Interviewer: The target is the hydrogenase maturation factor HypA from Clostridia.

Target sequence: MHETALMYDILRTLEASAEENNIEEITELKLVIGSLSSILPDALRFAFDSFKGSPPLAKDAVLEIEERKPEALCKSCGCSFTIEDPWKFFCPQCGGADIKIDGGEELYIEYYKGRERTVDSKEN

Starting minibinder sequence: GIKEIRMLLPGPGANRARVLKELAILMLKVVSRPDFKAIVRAFIDRQPPEDRPLFYEIFRKFVAQWREVEAARTGRPPPQ

Co-folded model of the target and the binder:
Amino acid sequence: MHETALMYDILRTLEASAEENNIEEITELKLVIGSLSSILPDALRFAFDSFKGSPPLAKDAVLEIEERKPEALCKSCGCSFTIEDPWKFFCPQCGGADIKIDGGEELYIEYYKGRERTVDSKEN
Amino acid sequence: GIKEIRMLLPGPGANRARVLKELAILMLKVVSRPDFKAIVRAFIDRQPPEDRPLFYEIFRKFVAQWREVEAARTGRPPPQ
Repeated sequence: MHETALMYDILRTLEASAEENNIEEITELKLVIGSLSSILPDALRFAFDSFKGSPPLAKDAVLEIEERKPEALCKSCGCSFTIEDPWKFFCPQCGGADIKIDGGEELYIEYYKGRERTVDSKEN
Repeated sequence: GIKEIRMLLPGPGANRARVLKELAILMLKVVSRPDFKAIVRAFIDRQPPEDRPLFYEIFRKFVAQWREVEAARTGRPPPQ
């Protein structure tokens, strides 16, 4: 449910940018999503599909998602591991809590692609 | 033609993702303290009201994970 609201907000941001850059419709969107964001990529794809063909998205628009997971290091036993869920942080080897966490909080629009508006595009 | 616009701009919810990471780091740092839950609640309650339900859900799941880890470390069954 909140992934739909997130996608709507992303598309509002893109609409403003597309207007500034003389883009008639968006054909590709690239997002980078860290696993600590608690955003479910599949739910976000579903939301995107529901908006395709409505401004600013072209009917054939595609969504690219790059998922990034945090890397963790247990300072007690030296175990390196990836954090898969935003609440599972304890060392899987020793159960320790002395964990260094790198990355995983990414949530940004990398780029979009769109069709440039022609001089003779219909205007009202 | 097709034009690419590079934004490299934090999307909606980027601040929430950063705060979630801060929450995780805080919980790990204080989990062994007797006042750990009060410290974490104070942190969550300073956040925007719309984000608190998510942070409390993660906090509850973290506590459950900690109980399982402690049970495994001590050889006792998980609490409850």

Designer: Every structure and binding outcome here is computed by a predictive model, not measured.

Interviewer: What does L20M+L28Y do to the binder?

Designer: Predicted affinity falls sharply, and the model cannot place the variant reliably. In the binder's first helix, Leu20 lies against the target's Leu36 and Pro86, and Leu28 against its Phe89, Phe90, Ala97 and Ile99. Tyrosine may be too bulky and polar for that greasy patch, though either substitution could be responsible.

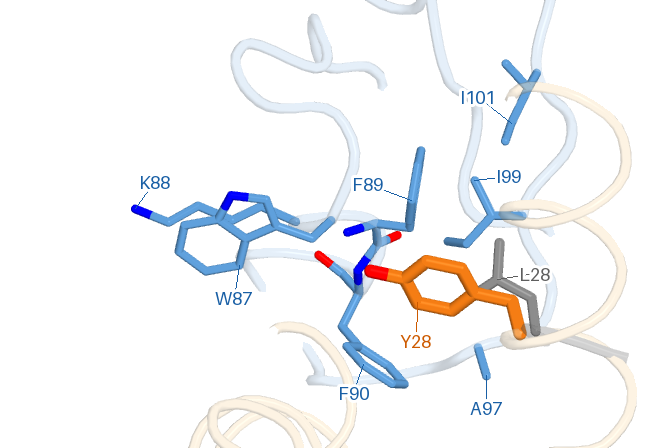
L28Y near target Phe89, Phe90 and Ile99, overlaid on the earlier pose, with the old side chain gray, the new orange and target residues blue. Throughout, dashed lines are the polar contacts of just the one model drawn; a bond that most other predictions lack is treated as absent in the text.

Interviewer: And K61E+F62Q, in the third helix?

Designer: It is far less likely to bind, by the model, again with no dependable pose. Originally, binder Lys61 meets target Trp87, and binder Phe62 meets target Phe89 and Phe90. Losing an aromatic ring there is plausibly costly, but the charge reversal may contribute.

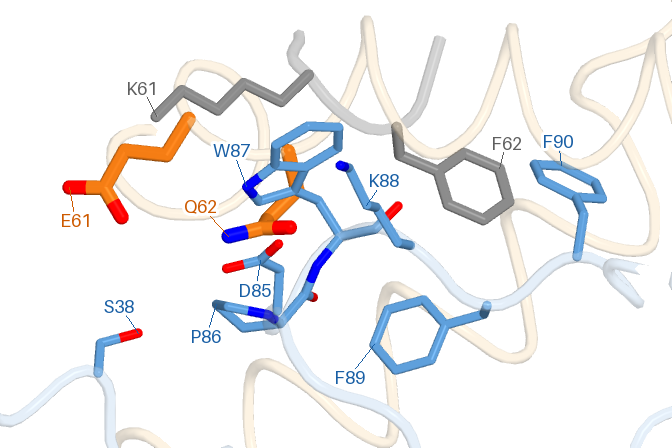
K61E+F62Q overlaid on the earlier pose, near target Trp87, Phe89 and Phe90.

Interviewer: How does L8N+P12A fare?

Designer: Predicted binding is about unchanged, so the starting design remains the reference. Binder Asn8 keeps the backbone hydrogen bond to target Ile109 but loses leucine's contacts with Glu110. In the following loop, Ala12 only grazes the target helix where proline rested against Leu6, Asp9 and Ile10. Those contacts seem dispensable.

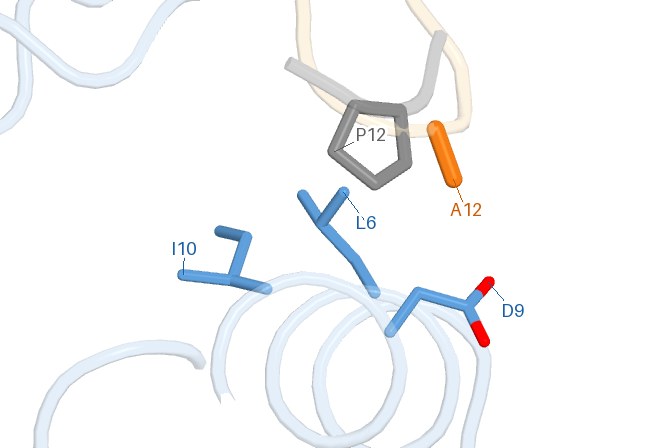
P12A beside target Leu6, Asp9 and Ile10.

Interviewer: What about M7E+A17V?

Designer: This variant underperforms in silico. Binder Met7 nestles among target Leu14, Ile109 and Tyr112, whereas glutamate hardly engages, and backbone bonding at binder positions 7 and 8 disappears. Binder Val17 keeps alanine's contacts and adds target Leu107. I suspect the charge in a hydrophobic site, though it isn't tested alone.

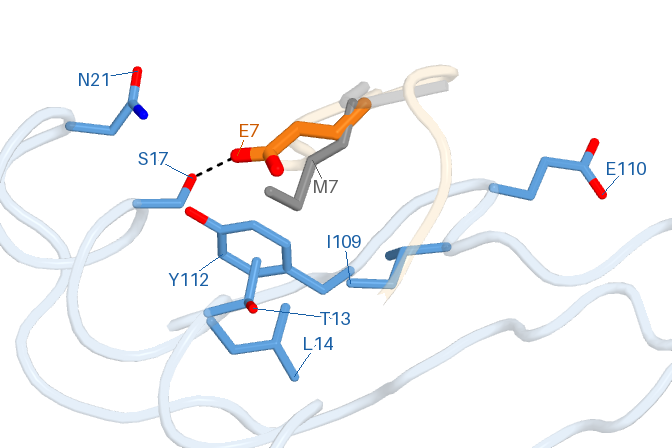
M7E near target Leu14, Ile109 and Tyr112.

Interviewer: What happens with I5V+I58K?

Designer: It is predicted to bind better and becomes the reference. In the binder's first strand, Val5 retains isoleucine's contacts with target Asn21 and Tyr112. In the third helix, position 58 switches from target Pro86 to Trp87, which binder Leu20 and Ala24 now also reach. Lysine's long chain can lie along an aromatic ring, so this rearrangement may explain the gain, but the substitutions aren't separated.

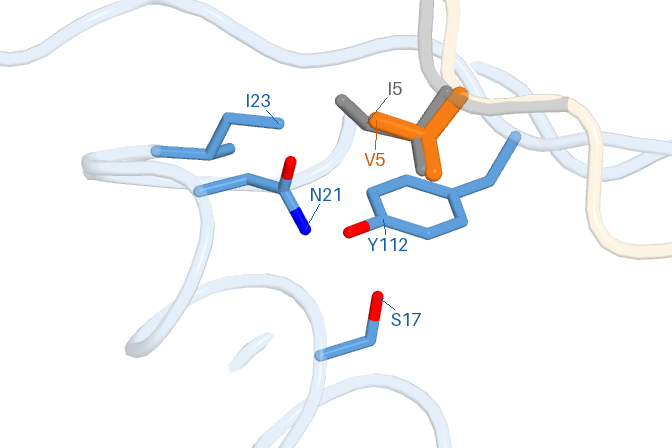
I5V beside target Asn21 and Tyr112.

Interviewer: And L8N+L9R, in the second strand?

Designer: Predicted affinity rises, and both substitutions enter the reference. The binder's backbone still pairs with target Ile109 and Glu110, while Leu8's packing against Tyr108 and Glu110 is lost. The contacts don't explain the improvement. Polar side chains may simply suit a partly exposed strand.

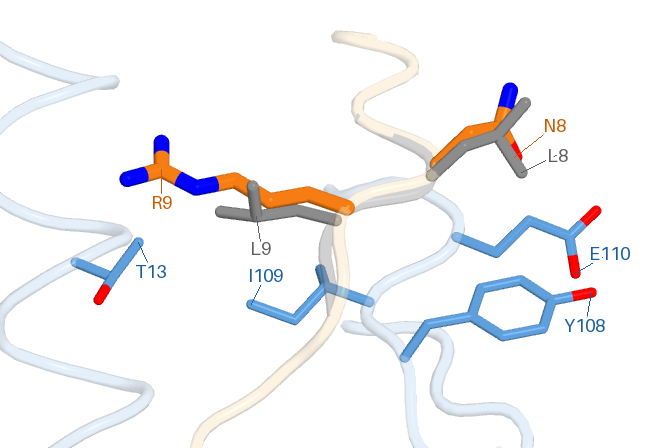
L8N+L9R alongside target Tyr108, Ile109 and Glu110.

Interviewer: What comes of A24L+Q65N?

Designer: The pair is expected to hurt. Binder Leu24 adds target Leu36 and Ile101 to alanine's partners, Trp87 and Phe89, but binder Met27 loses Trp87 and Leu28 loses Ile101. The larger side chain may crowd its helix neighbours off the surface. Binder Asn65 preserves glutamine's contacts, including a hydrogen bond to the target's Trp87 backbone.

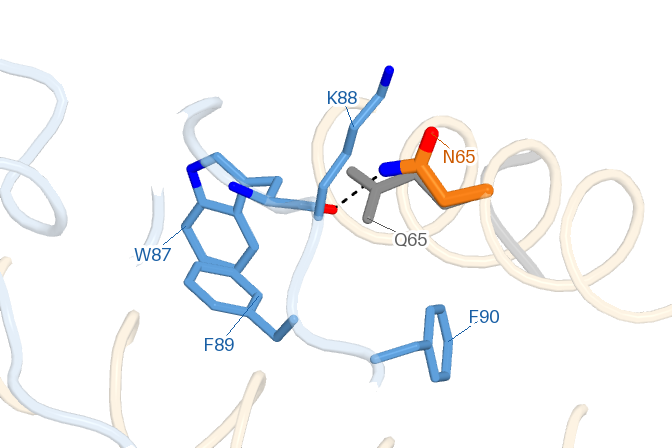
Q65N near target Trp87, Lys88 and Phe90.

Interviewer: How about I2V+V5E?

Designer: The model sees little difference, and the reference stands. Binder Val2 keeps target Lys113 but lets go of Arg115. Binder Glu5 holds valine's backbone bond and packing, and also reaches target Ile23. This site apparently accepts a charge, perhaps because glutamate's carbons pack while its tip stays wet.

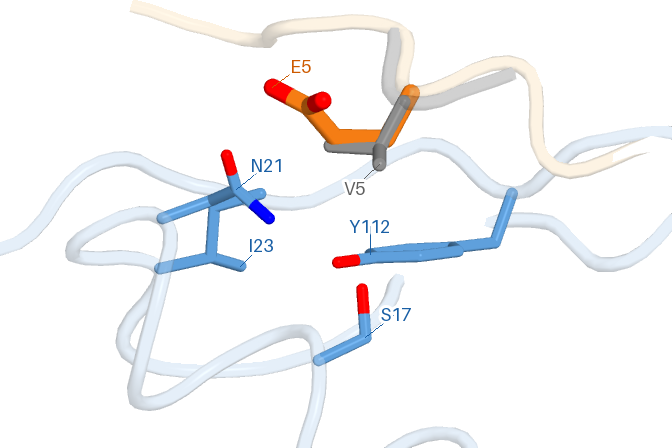
V5E near target Asn21, Ile23 and Tyr112.

Interviewer: What do you make of E4D+F62Y?

Designer: It is predicted to bind much worse. The shorter binder Asp4 keeps target Lys113 but loses Tyr111. Binder Tyr62 touches target Trp87 and Phe89, giving up Phe90. Both polar replacements of Phe62 have come with large predicted losses, suggesting that even a hydroxyl is unwelcome, although each had a partner substitution.

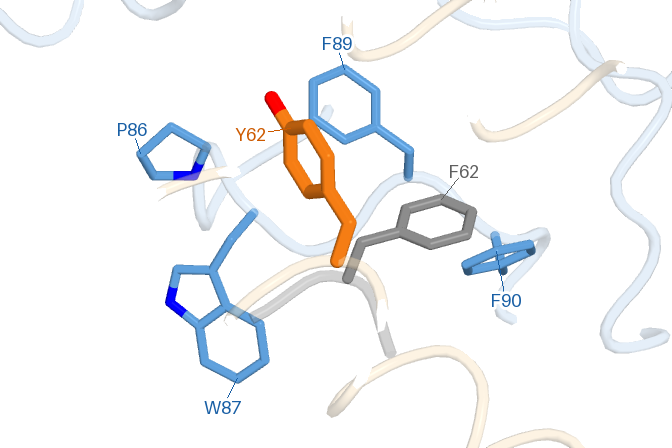
F62Y among target Trp87, Phe89 and Phe90.

Interviewer: And G11L+Q65N?

Designer: This one outperforms the reference in silico and replaces it. Binder Gly11 offers just a backbone bond to target Leu107. Leucine keeps that and packs against target Ile10, Leu107, Tyr108 and Ile109. Binder Asn65 retains only target Lys88, so filling a hydrophobic hollow from the loop is the likelier, though unproven, source of the gain.

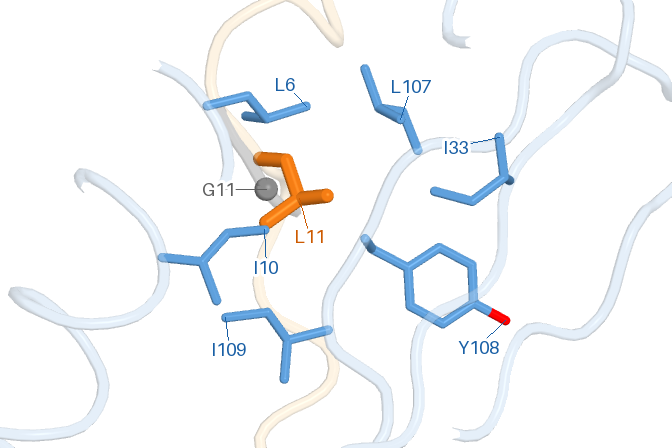
G11L among target Ile10, Leu107, Tyr108 and Ile109.

Interviewer: Where does L20Q+K58M land?

Designer: Far below the reference in predicted affinity. Both binder positions still touch target Trp87, and Gln20 adds a hydrogen bond to the target's Pro86 backbone. However, binder Lys21 loses target Leu36 and its bond to Gly103. A polar residue at 20 may unsettle the helix's seating, or the lost charge at 58 may matter.

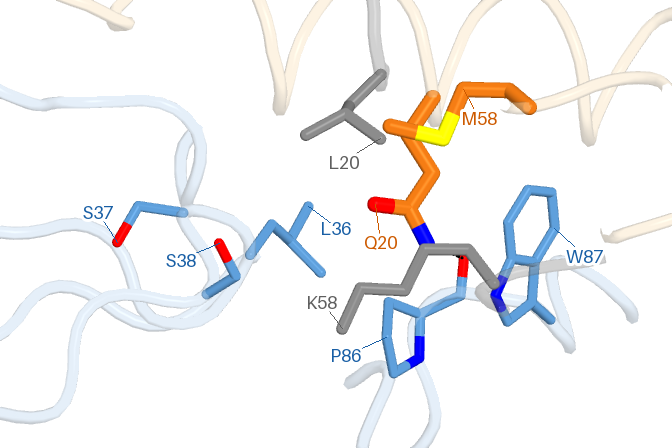
L20Q+K58M near target Leu36, Pro86 and Trp87.

Interviewer: What is the effect of R9M+K21D?

Designer: By the model, binding becomes much less likely, and the pose shifts. Binder Lys21 lies along target Leu36 and Ile101, hydrogen bonds to the Gly103 backbone and forms a salt bridge with Glu105. Aspartate, short and negative, loses that network and only brushes the nearby loop. That seems the likelier cause, since binder Met9 keeps its backbone bond and adds target Thr13.

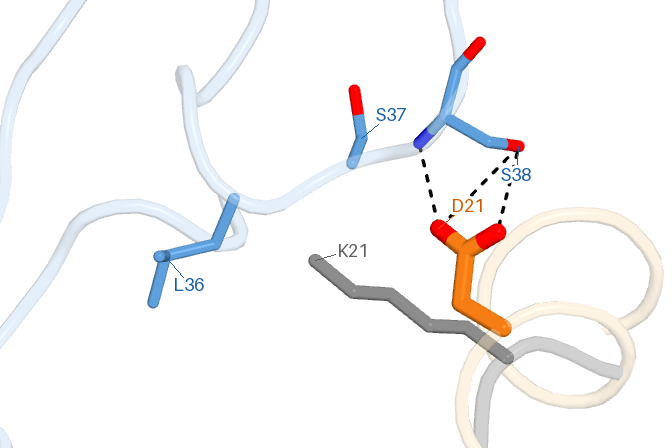
K21D near target Leu36, Ser37 and Ser38, with the old binder overlaid on the new pose.

Interviewer: And V5A+L54K?

Designer: Predicted affinity drops. Binder Ala5 still holds target Tyr112 but no longer reaches Asn21, which isoleucine, valine and glutamate all touch, so it may be too small. Binder Lys54 meets target Ser38 as leucine does, and binder Val31 slips off target Phe90. The blame could be shared.

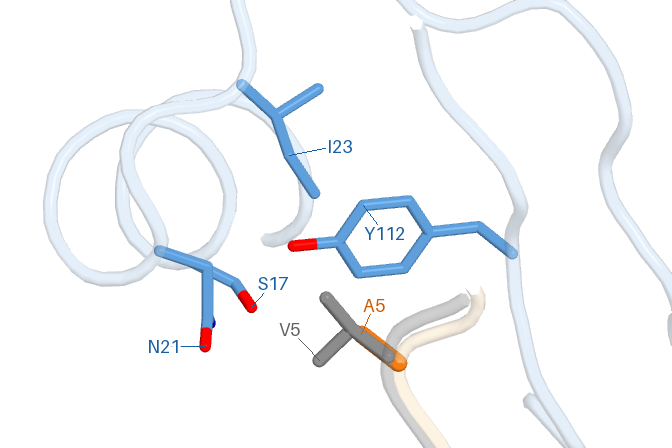
V5A near target Asn21 and Tyr112.

Interviewer: How does R18Q+L28I compare?

Designer: It comes out about level in silico and isn't kept. Binder position 18 only skims target Glu105 either way. Binder Ile28 keeps target Phe89, Ile99 and Ile101 while losing Phe90 and Ala97. The patch seems to tolerate another aliphatic side chain of the same size.

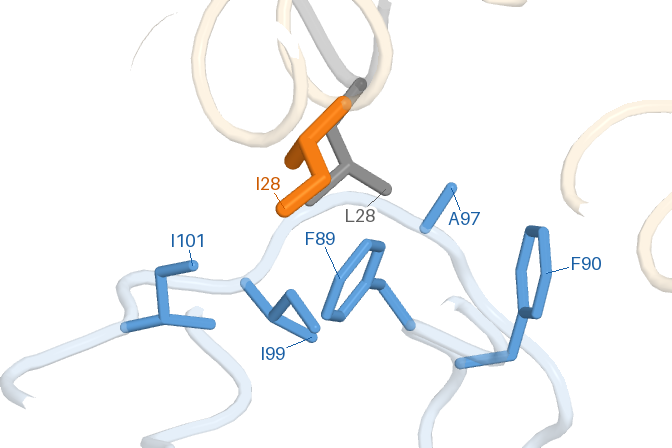
L28I beside target Phe89, Ile99 and Ile101.

Interviewer: What about R16Y+L20F?

Designer: Predicted binding holds steady, so the reference stays. Binder Tyr16 settles against target Ser37 and Ser38, where arginine makes little contact. Binder Phe20 trades target Trp87 for Leu36, Pro86 and Phe89, while binder Ala24 and Met27 also lose Trp87. Gains and losses may cancel.

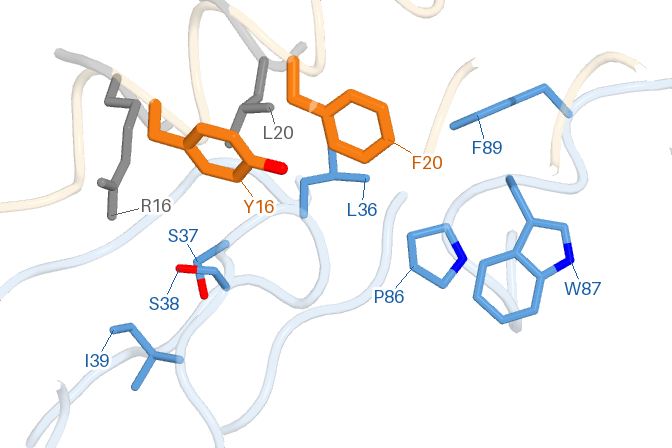
R16Y+L20F near target Leu36, Ser37, Ser38, Pro86 and Phe89.

Interviewer: And A17E+W66E?

Designer: That is expected to hurt badly. Binder Glu17 leaves alanine's spot by target Ser37 and Glu105, perhaps repelled by the latter, and hydrogen bonds to Ser38. Binder Trp66 rests on target Phe90, but glutamate finds no lasting partner, and binder Val31 and Phe62 lose aromatic contacts too. New hydrogen bonds apparently don't repay the lost packing.

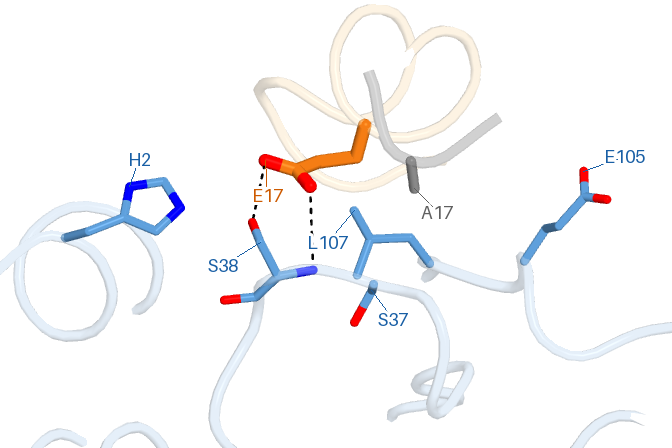
A17E near target Ser37, Ser38 and Glu105.

Interviewer: What does P12L+L20P give?

Designer: A variant predicted to bind far worse. Binder Leu12 scarcely reaches target Leu6, proline's partner. Binder Pro20 meets target Leu36 and Ser37 instead of Trp87. Proline lacks the amide hydrogen a helix needs, so distortion of the first helix is a reasonable guess.

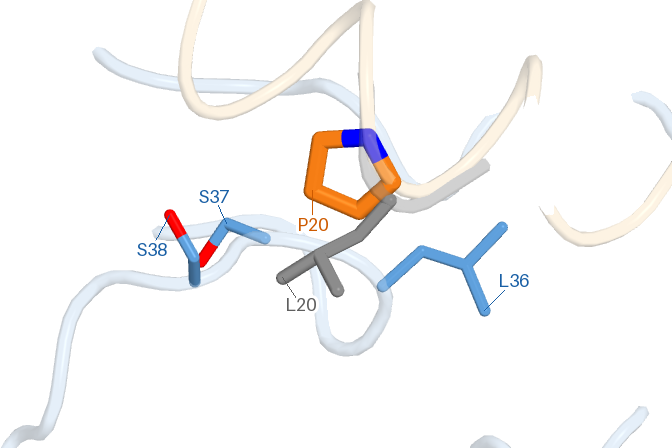
L20P near target Leu36, Ser37 and Ser38, with the old binder overlaid on the new pose.

Interviewer: And E4Y+L11I?

Designer: There is no real change in predicted affinity, and neither is kept. Binder Tyr4 lies against target Tyr111 and Lys113, as glutamate does. Binder Ile11 keeps leucine's contacts and adds target Leu6, suggesting either shape suits the hollow. A new salt bridge between binder Lys61 and target Asp85 brings no evident net benefit.

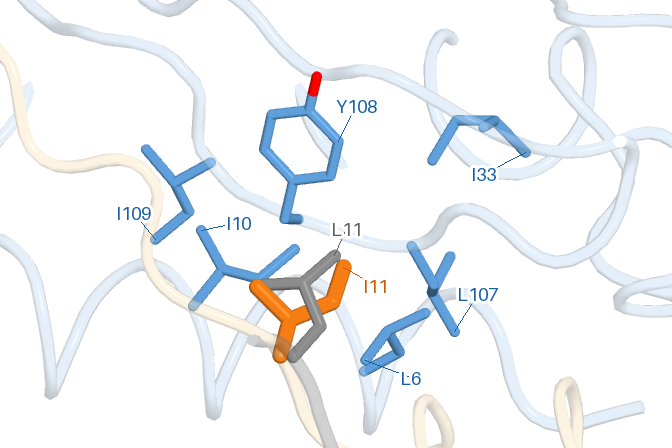
L11I among target Leu6, Ile10, Leu107 and Ile109.

Interviewer: Which design is best overall?

Designer: The one carrying I5V+L8N+L9R+G11L+I58K+Q65N. It is predicted to bind far better than the start, with a confidently modelled interface.

Final sequence: GIKEVRMNRPLPGANRARVLKELAILMLKVVSRPDFKAIVRAFIDRQPPEDRPLFYEKFRKFVANWREVEAARTGRPPPQ

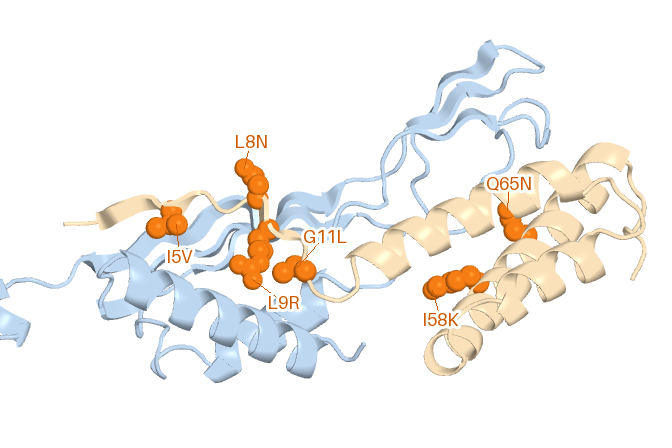
The final complex, with the target pale blue, the binder pale orange and side chains that differ from the start as orange spheres.

Interviewer: So what does this target want from a binder?

Designer: The predictions favor an extended N-terminal segment whose backbone pairs with the target from Leu107 to Glu116. Along it, they favor a side chain larger than alanine at binder position 5, methionine at 7, and leucine or isoleucine at 11 for the hollow by target Ile10 and Ile109. Polar residues suit binder positions 8 and 9.

They also favor hydrophobic cover for the target's Trp87, Phe89 and Phe90. The binder supplies it with leucine or phenylalanine at 20, a small Ala24, leucine or isoleucine at 28, Phe62 and Trp66, with Lys58 alongside. Binder Lys21 complements target Glu105 and the Gly103 backbone.

The substitutions came in pairs, so individual roles remain inferences. Still, the predictions argue against acids at binder positions 7, 17, 21 and 66, polar groups at 20, 28 and 62, extra bulk at 24, and proline within the first helix.